Student: The binder covers a surface of helices and loops on a nucleotidyltransferase family protein from Agaricomycetes.

The target's sequence is MDLHLPSFSPIKTTFTPPPLPLFDMDINRLVQAAAALSSVLQSHNIRHAFYGSMFPALLARHPASDEIFCIVEGGLTQAHPFRRVRDAVAGSENLTVMHSTWTNRLHVTYRGFIPVIDIEILPAGETGPRILDNSAVMKLPNAPGVPFLTYSEFIRAKLKSWMIRGSERDAQDIIFVLGRYWDRVDMNRIPDQDMNVFATKNSTAAPAWTALRRKYGM

The starting design, a 92-residue minibinder, is MTREEAYRLYREIRRLEREAERELRRGEDFDEALVDSLLFRITAKLRELIPLLFEDTPESKEASREYARFNAAYDRLSARRNALRWRRRARR

Computed backbone of the complex, before any changes:
């Protein structure tokens, strides 16, 4: 429950993430892996942005996930994002590409730690925005130099994934980010019909969604 | 992969997508196991295209467009199936 919601909050425990013991997670290791890939992509002028459950993990103590997604733009030569990433990381000491038979996506493995850290590559426009400009990308103070999706684009991407597969992880990520940051969300970027379905199936999200709609006069 | 092999694969994916769409048009009466099987087979066929995406050829550019189109269709079909599944469960 977002405590700044109006007095119309009938659900007393609808958004209480479990007070887990402090995870001594390798969040710094996830950031270092993302930064290593980001540095290589930036040096090749390849626009990109990170998300996945590492995003809410960086924002607060969210239940653990080592999910790192990197959305990558296609090039002016129309080279596919997978090819652009493979070529950019070629010759890197700590970054190795591989294909996943499970996701049909390119993966980059960061080898600077044991165990290694996996980053899934997603083509821009298939997931998330097609153009990763300043309206779609934000920076986080605890991950300097690493571009992430904005709150709005994160919710939009996770909502699409949830609509496709109904993942509990995706639902929890949306509930957390929307519940804590709804006043930072641009409602015009959120598919209204899909979010109404989400809030109906995930009633914990309803107070924050209502508050956001009310902010926009709805 | 040859151009002929790629075109055969495109036709197979289109056929599977059309079959899944026809079944989903039955609404809540759709055969869930059939649609799940069709969607699985679509992803398997899409995986066969991935090596072509890495080549620097006109065929690779064509495959990139087709791959994106097929993924978009897969996403729509998967979302439709999930929505119908939810409605079915709510009825019970």

How do they meet?

Tutor: The binder's second helix lies against the target's Phe82 region and the loop around Asn104. Its third helix runs past the target's Glu126 to Met163 and Ile164. Every structure and binding outcome here is computed rather than measured.

Student: In what direction, if any, would valine in place of the binder's Ile50 move binding?

Tutor: In neither; predicted binding stays about level. On the second helix, Ile50 rests against the target's Asn104, while the shorter valine meets His99 instead. The binder's Asn71 also loses its hydrogen bond to target Glu126, at no evident cost. The starting design remains the running best.

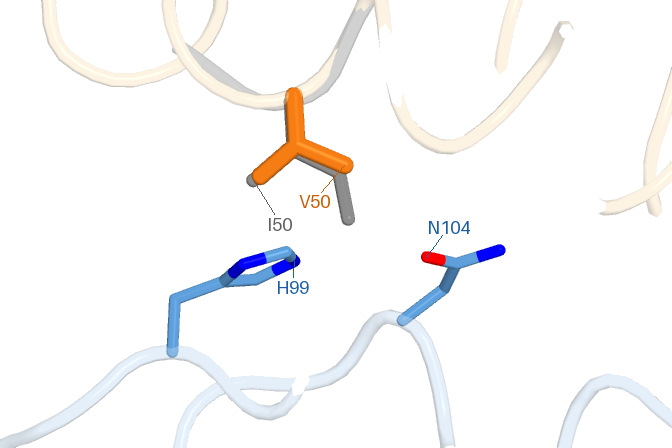
Valine in place of Ile50, with the old side chain gray, the new one orange and target His99 and Asn104 blue. In every panel, a dashed line is a polar contact in that particular model; some don't hold up in repeat predictions, and the text doesn't count them.

Student: True or false: the variant with serine in place of Arg47 would outperform the running best.

Tutor: False, it is predicted to underperform badly. Arg47 stretches from the second helix along the target's Thr101 and Asn104. Serine may be too short to reach them, though the variant has no reliable placement to inspect.

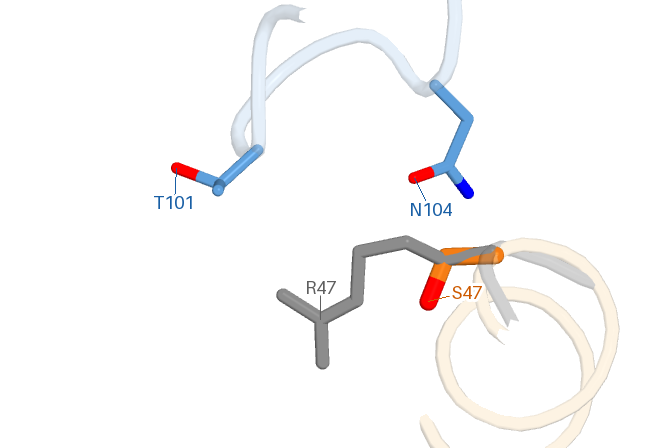
Serine in place of Arg47, overlaid on the earlier pose, with target Thr101 and Asn104.

Student: Does arginine in place of Leu53 do anything to binding at all?

Tutor: Yes, it greatly weakens predicted binding. Leu53, on the second helix, sits against the rings of target His80 and Phe82. With arginine, no clear binding mode emerges, perhaps because a long, charged side chain suits that patch poorly.

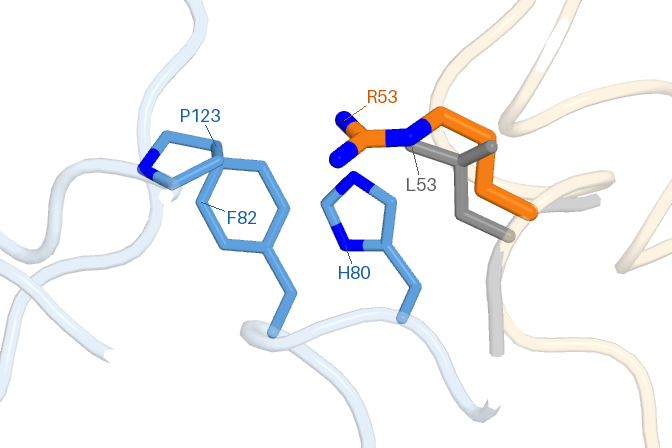
Arginine in place of Leu53, overlaid on the earlier pose, with target His80, Phe82 and Pro123.

Student: What's the verdict on alanine in place of Ser78?

Tutor: Favourable: predicted binding improves greatly, making this the running best. Both residues only graze target Ile164 from the third helix. Elsewhere, binder Ile50 gains contact with target Phe82 and Arg105, and binder Tyr67 with target Glu126, which loses its hydrogen bond to binder Asn71. Alanine favours helices more than serine and may help the binder settle, but the local contacts don't explain the gain.

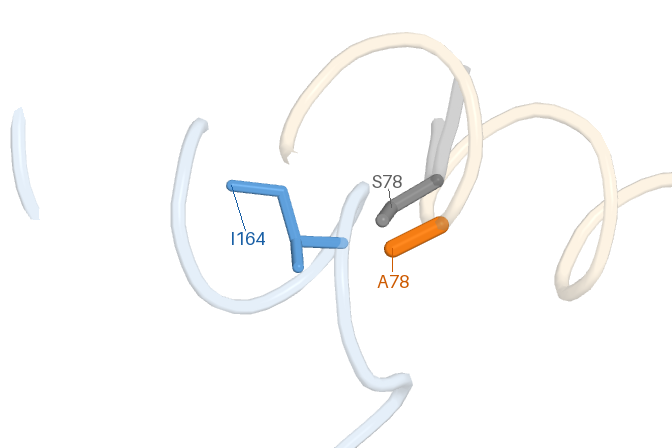
Alanine in place of Ser78, with target Ile164.

Student: Which way, if any, would glutamine in place of Asp56 move binding?

Tutor: Steeply downward, in the prediction. Asp56, in the loop after the second helix, forms a salt bridge with target Arg83. Glutamine lacks the negative charge, which may be why the variant finds no dependable position.

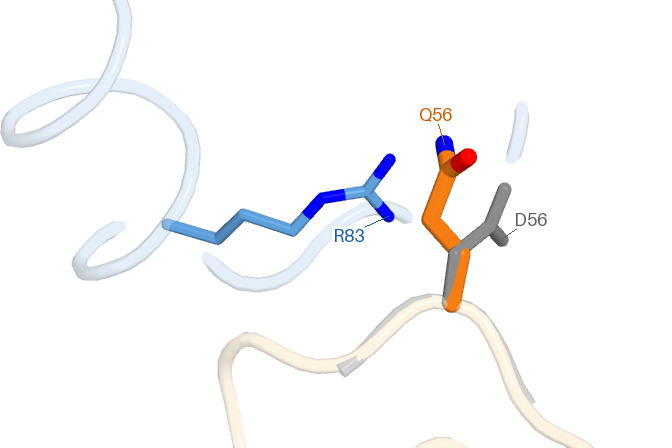
Glutamine in place of Asp56, overlaid on the earlier pose, with target Arg83.

Student: True or false: histidine in place of Leu53 would beat the running best.

Tutor: False, its modelled binding is far poorer and its placement uncertain. Histidine is flat and more polar, so it probably cannot reproduce leucine's nonpolar fit against target His80 and Phe82.

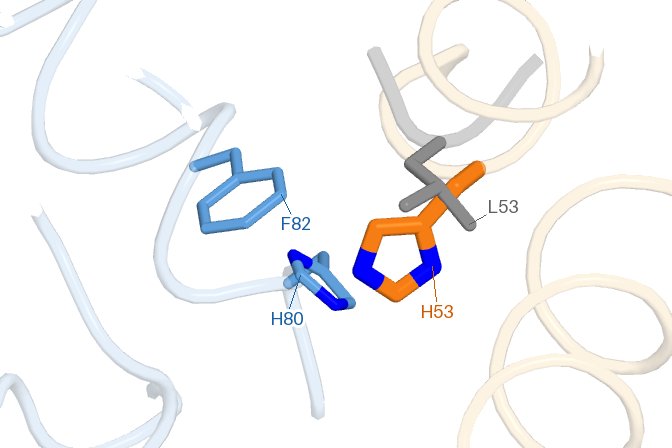
Histidine in place of Leu53, overlaid on the earlier pose, with target His80 and Phe82.

Student: Does valine in place of Leu53 affect binding?

Tutor: Yes, predicted binding weakens sharply, with no trustworthy arrangement. Valine is nonpolar but shorter, and less at home in a helix. Meeting target His80 and Phe82 seems to take leucine's shape as well as its greasiness.

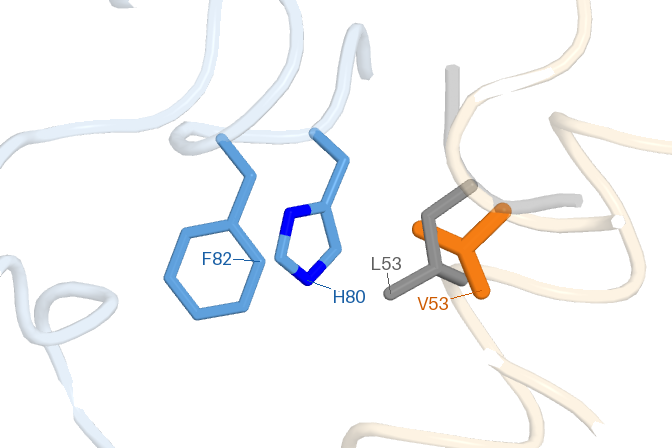
Valine in place of Leu53, with target His80 and Phe82.

Student: What's the verdict on glutamine in place of Ser64?

Tutor: Unfavourable, with much weaker binding expected. Ser64, on the third helix, just brushes target His80. Glutamine might crowd that spot, but without a convincing complex, that remains a guess.

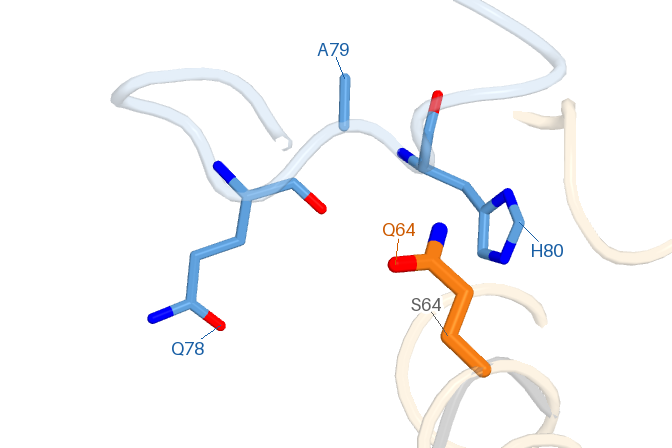
Glutamine in place of Ser64, overlaid on the earlier pose, with target Gln78, Ala79 and His80.

Student: Where, if anywhere, would serine in place of Asn82 take binding?

Tutor: Far downward, as modelled. From the third helix, Asn82 hydrogen-bonds to the backbone of target Met163. Serine can form hydrogen bonds too, but probably falls short here, and the variant's position becomes unclear.

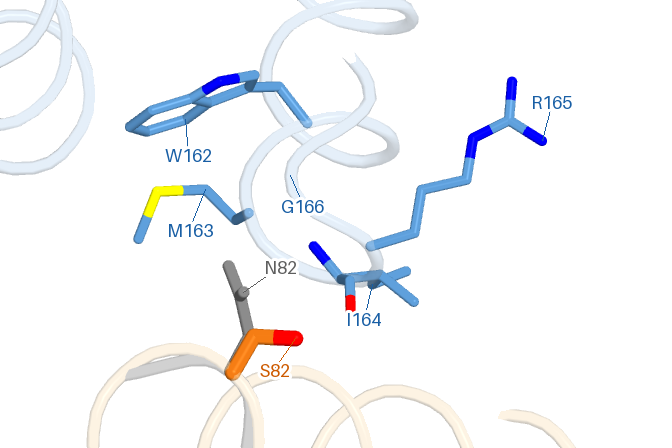
Serine in place of Asn82, overlaid on the earlier pose, with target Trp162 through Gly166.

Student: True or false: glutamine in place of Phe54 would outperform the running best.

Tutor: False, it is predicted to fall far behind, with no settled placement. Phe54, on the second helix, nestles among target Phe82, Arg83, Arg86, His99 and Leu106, with a backbone hydrogen bond to Arg86. A polar amide is presumably a poor substitute for that nonpolar surface.

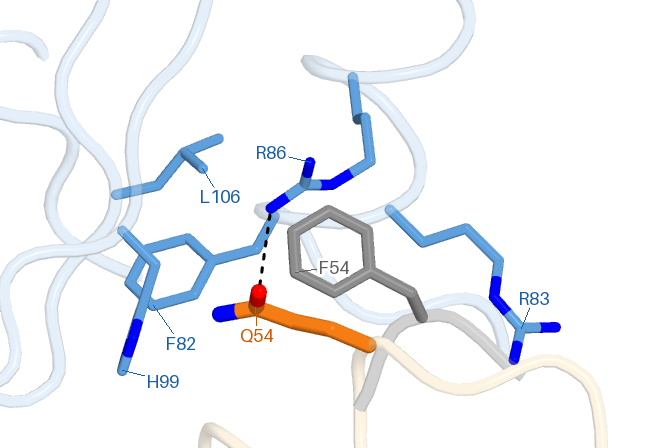
Glutamine in place of Phe54, with target Phe82, Arg83, Arg86, His99 and Leu106.

Student: Does phenylalanine in place of Ala79 change binding at all?

Tutor: Yes, it severely weakens computed binding. Ala79, on the third helix, lightly touches target Met163 and Ile164. A large, rigid ring may not fit there, though the resulting complex is too uncertain to tell.

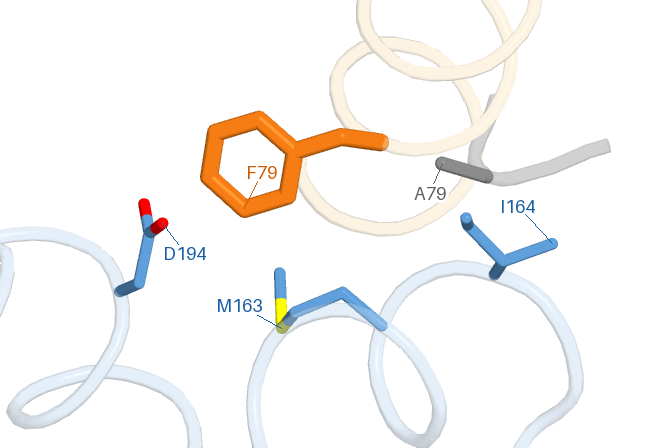
Phenylalanine in place of Ala79, with target Met163, Ile164 and Asp194.

Student: What's the verdict on arginine in place of Trp86?

Tutor: Unfavourable: predicted binding is far weaker. Trp86, late in the third helix, leans on target Lys201, while the variant has no reliable docking position. This version of the binder may depend on that contact.

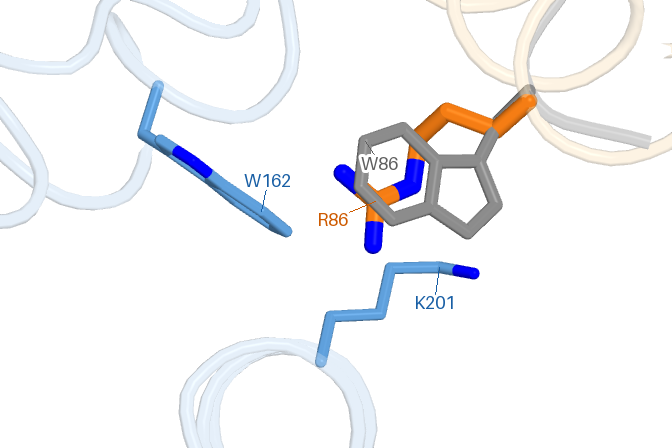
Arginine in place of Trp86, overlaid on the earlier pose, with target Trp162 and Lys201.

Student: In what direction, if any, would phenylalanine in place of Arg47 move binding?

Tutor: Sharply downward, by prediction. In the running best, Arg47 lies along target Thr101, Thr103 and Asn104; phenylalanine leaves the complex poorly defined. Taken with the serine variant, this suggests the polar loop needs both reach and polarity.

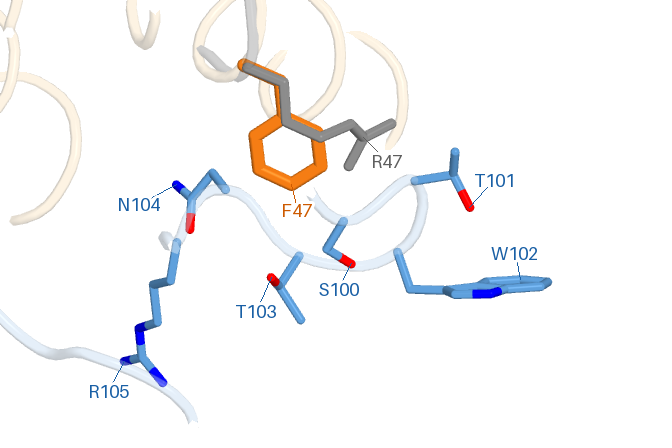
Phenylalanine in place of Arg47, overlaid on the earlier pose, with target Ser100 through Arg105.

Student: True or false: isoleucine in place of Ala79 would outperform the running best.

Tutor: True, it is predicted to bind better and becomes the running best, keeping Ala78. Where alanine only skims target Met163 and Ile164, isoleucine presses against both. It probably fills a nonpolar gap that cannot take phenylalanine's ring.

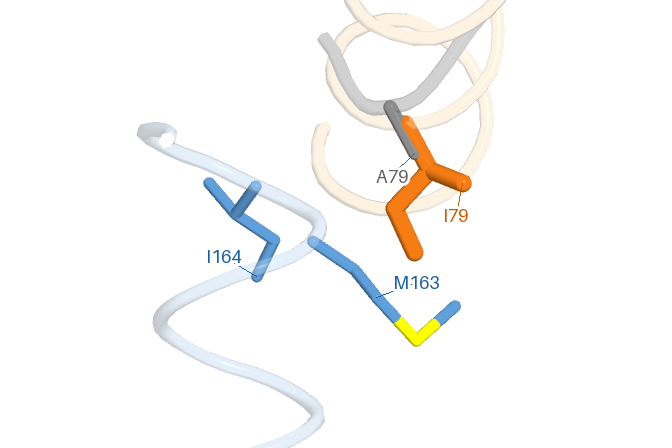
Isoleucine in place of Ala79, with target Met163 and Ile164.

Student: Does glycine in place of Ala78 do anything to binding?

Tutor: Not really, the prediction is neutral, so alanine stays. Ala78 now rests on target Ile164, whereas glycine only brushes Met163 and Ile164. The methyl group seems dispensable, and since glycine is a poor helix former, helix preference alone is unlikely to explain this position. Perhaps serine's hydroxyl is simply unwelcome.

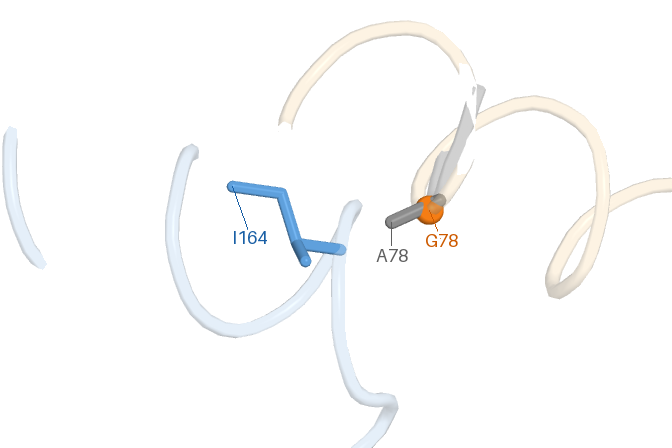
Glycine in place of Ala78, with target Ile164.

Student: What's the verdict on leucine in place of Phe54?

Tutor: Favourable: predicted binding improves, and the mutation joins the running best. Leucine gives up target Leu106 but keeps Phe82, Arg83 and Arg86, including the backbone hydrogen bond. Binder Thr43 now meets target Thr103, and binder Arg47 hydrogen-bonds to that residue's backbone. A smaller, still nonpolar side chain may let the helix sit better against the loop.

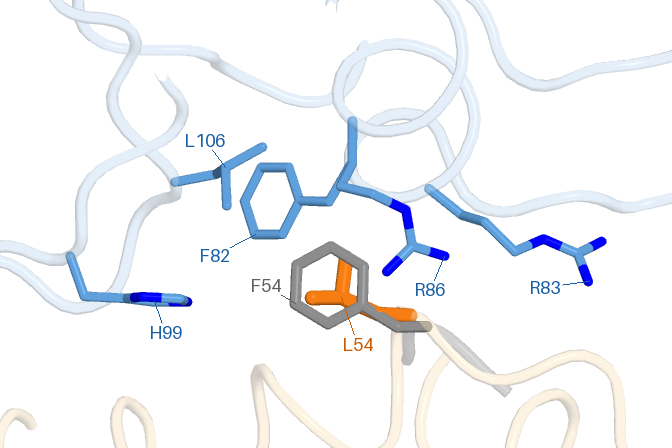
Leucine in place of Phe54, with target Phe82, Arg83, Arg86, His99 and Leu106.

Student: On this running best, which way, if any, would arginine in place of Trp86 move binding?

Tutor: Neither way; predicted binding roughly holds, and tryptophan stays. Arginine keeps contact with target Lys201 and adds Trp162, while binder Ile50 loses target His99. The same mutation is very costly before Ile79 and Leu54 arrive, so a better fit elsewhere may make this position more forgiving.

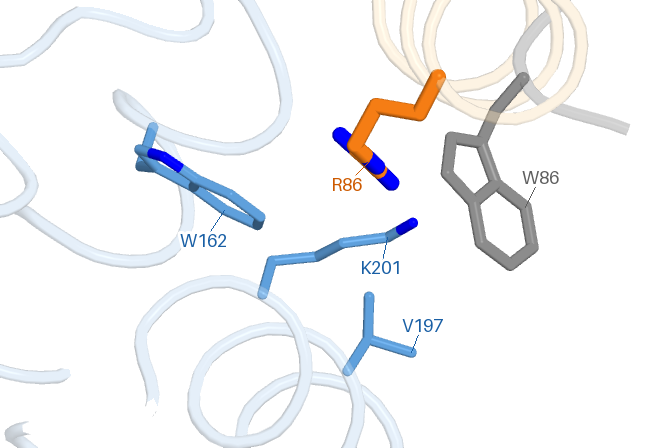
Arginine in place of Trp86, with target Trp162, Val197 and Lys201.

Student: True or false: histidine in place of Phe40 would outperform the running best.

Tutor: False, the two are predicted to roughly tie, so Phe40 stays. Neither residue makes lasting contact with the target from this spot on the second helix, which probably explains the indifference.

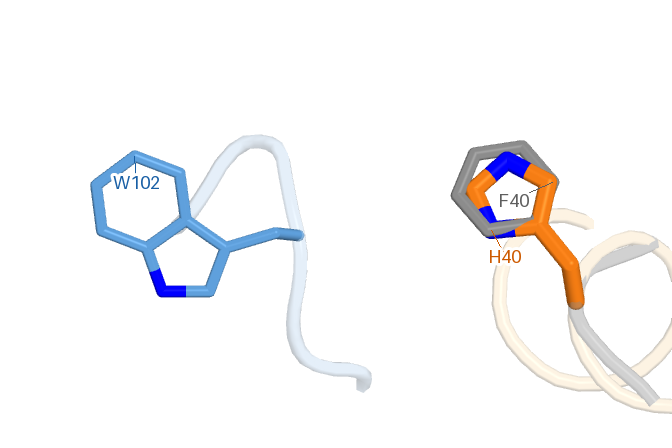
Histidine in place of Phe40, with target Trp102.

Student: Which design comes out best overall?

Tutor: The one with alanine in place of Ser78, isoleucine in place of Ala79 and leucine in place of Phe54. It is predicted to bind far better than the start, with a confidently modelled interface.

Its sequence is MTREEAYRLYREIRRLEREAERELRRGEDFDEALVDSLLFRITAKLRELIPLLLEDTPESKEASREYARFNAAYDRLAIRRNALRWRRRARR

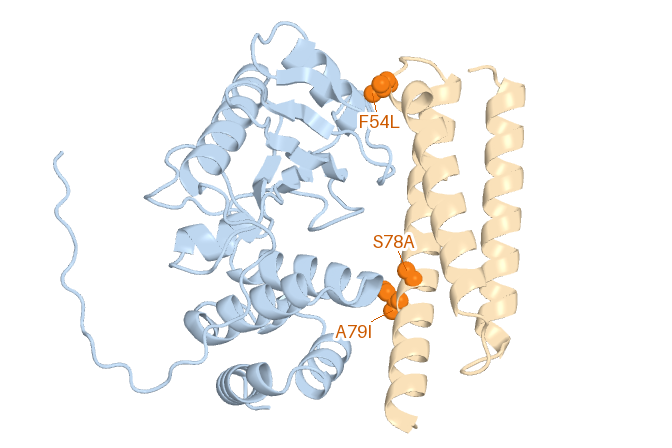
The final complex, with the target pale blue, the binder pale orange and the side chains that differ from the start as orange spheres.

Student: So what does this target want from a binder?

Tutor: Around the target's Phe82, the predictions favour nonpolar side chains of particular shapes. Leucine suits binder position 53, where arginine, histidine and valine all do poorly. At 54, leucine beats phenylalanine, and glutamine is one to avoid.

Beside the target's Met163 and Ile164, they favour isoleucine at binder position 79 over small alanine or bulky phenylalanine, and a small residue without a hydroxyl at 78.

They also favour keeping the binder's polar contacts: Arg47, which in the final design hydrogen-bonds to the backbone of target Ser100, Thr101 and Thr103; Asp56, paired with target Arg83; and Asn82, reaching the backbone of target Met163. Avoid serine or phenylalanine at 47, serine at 82, and glutamine at 56 or 64. Binder Tyr67 and Asn71 hydrogen-bond to target Asn104, and binder Asp75 forms a salt bridge with target Lys160, though no variant tests them.

Binder positions 40 and 50 tolerate the mutations tried, while tryptophan is the safer choice at 86, since arginine is predicted to match it only once the rest of the interface has improved.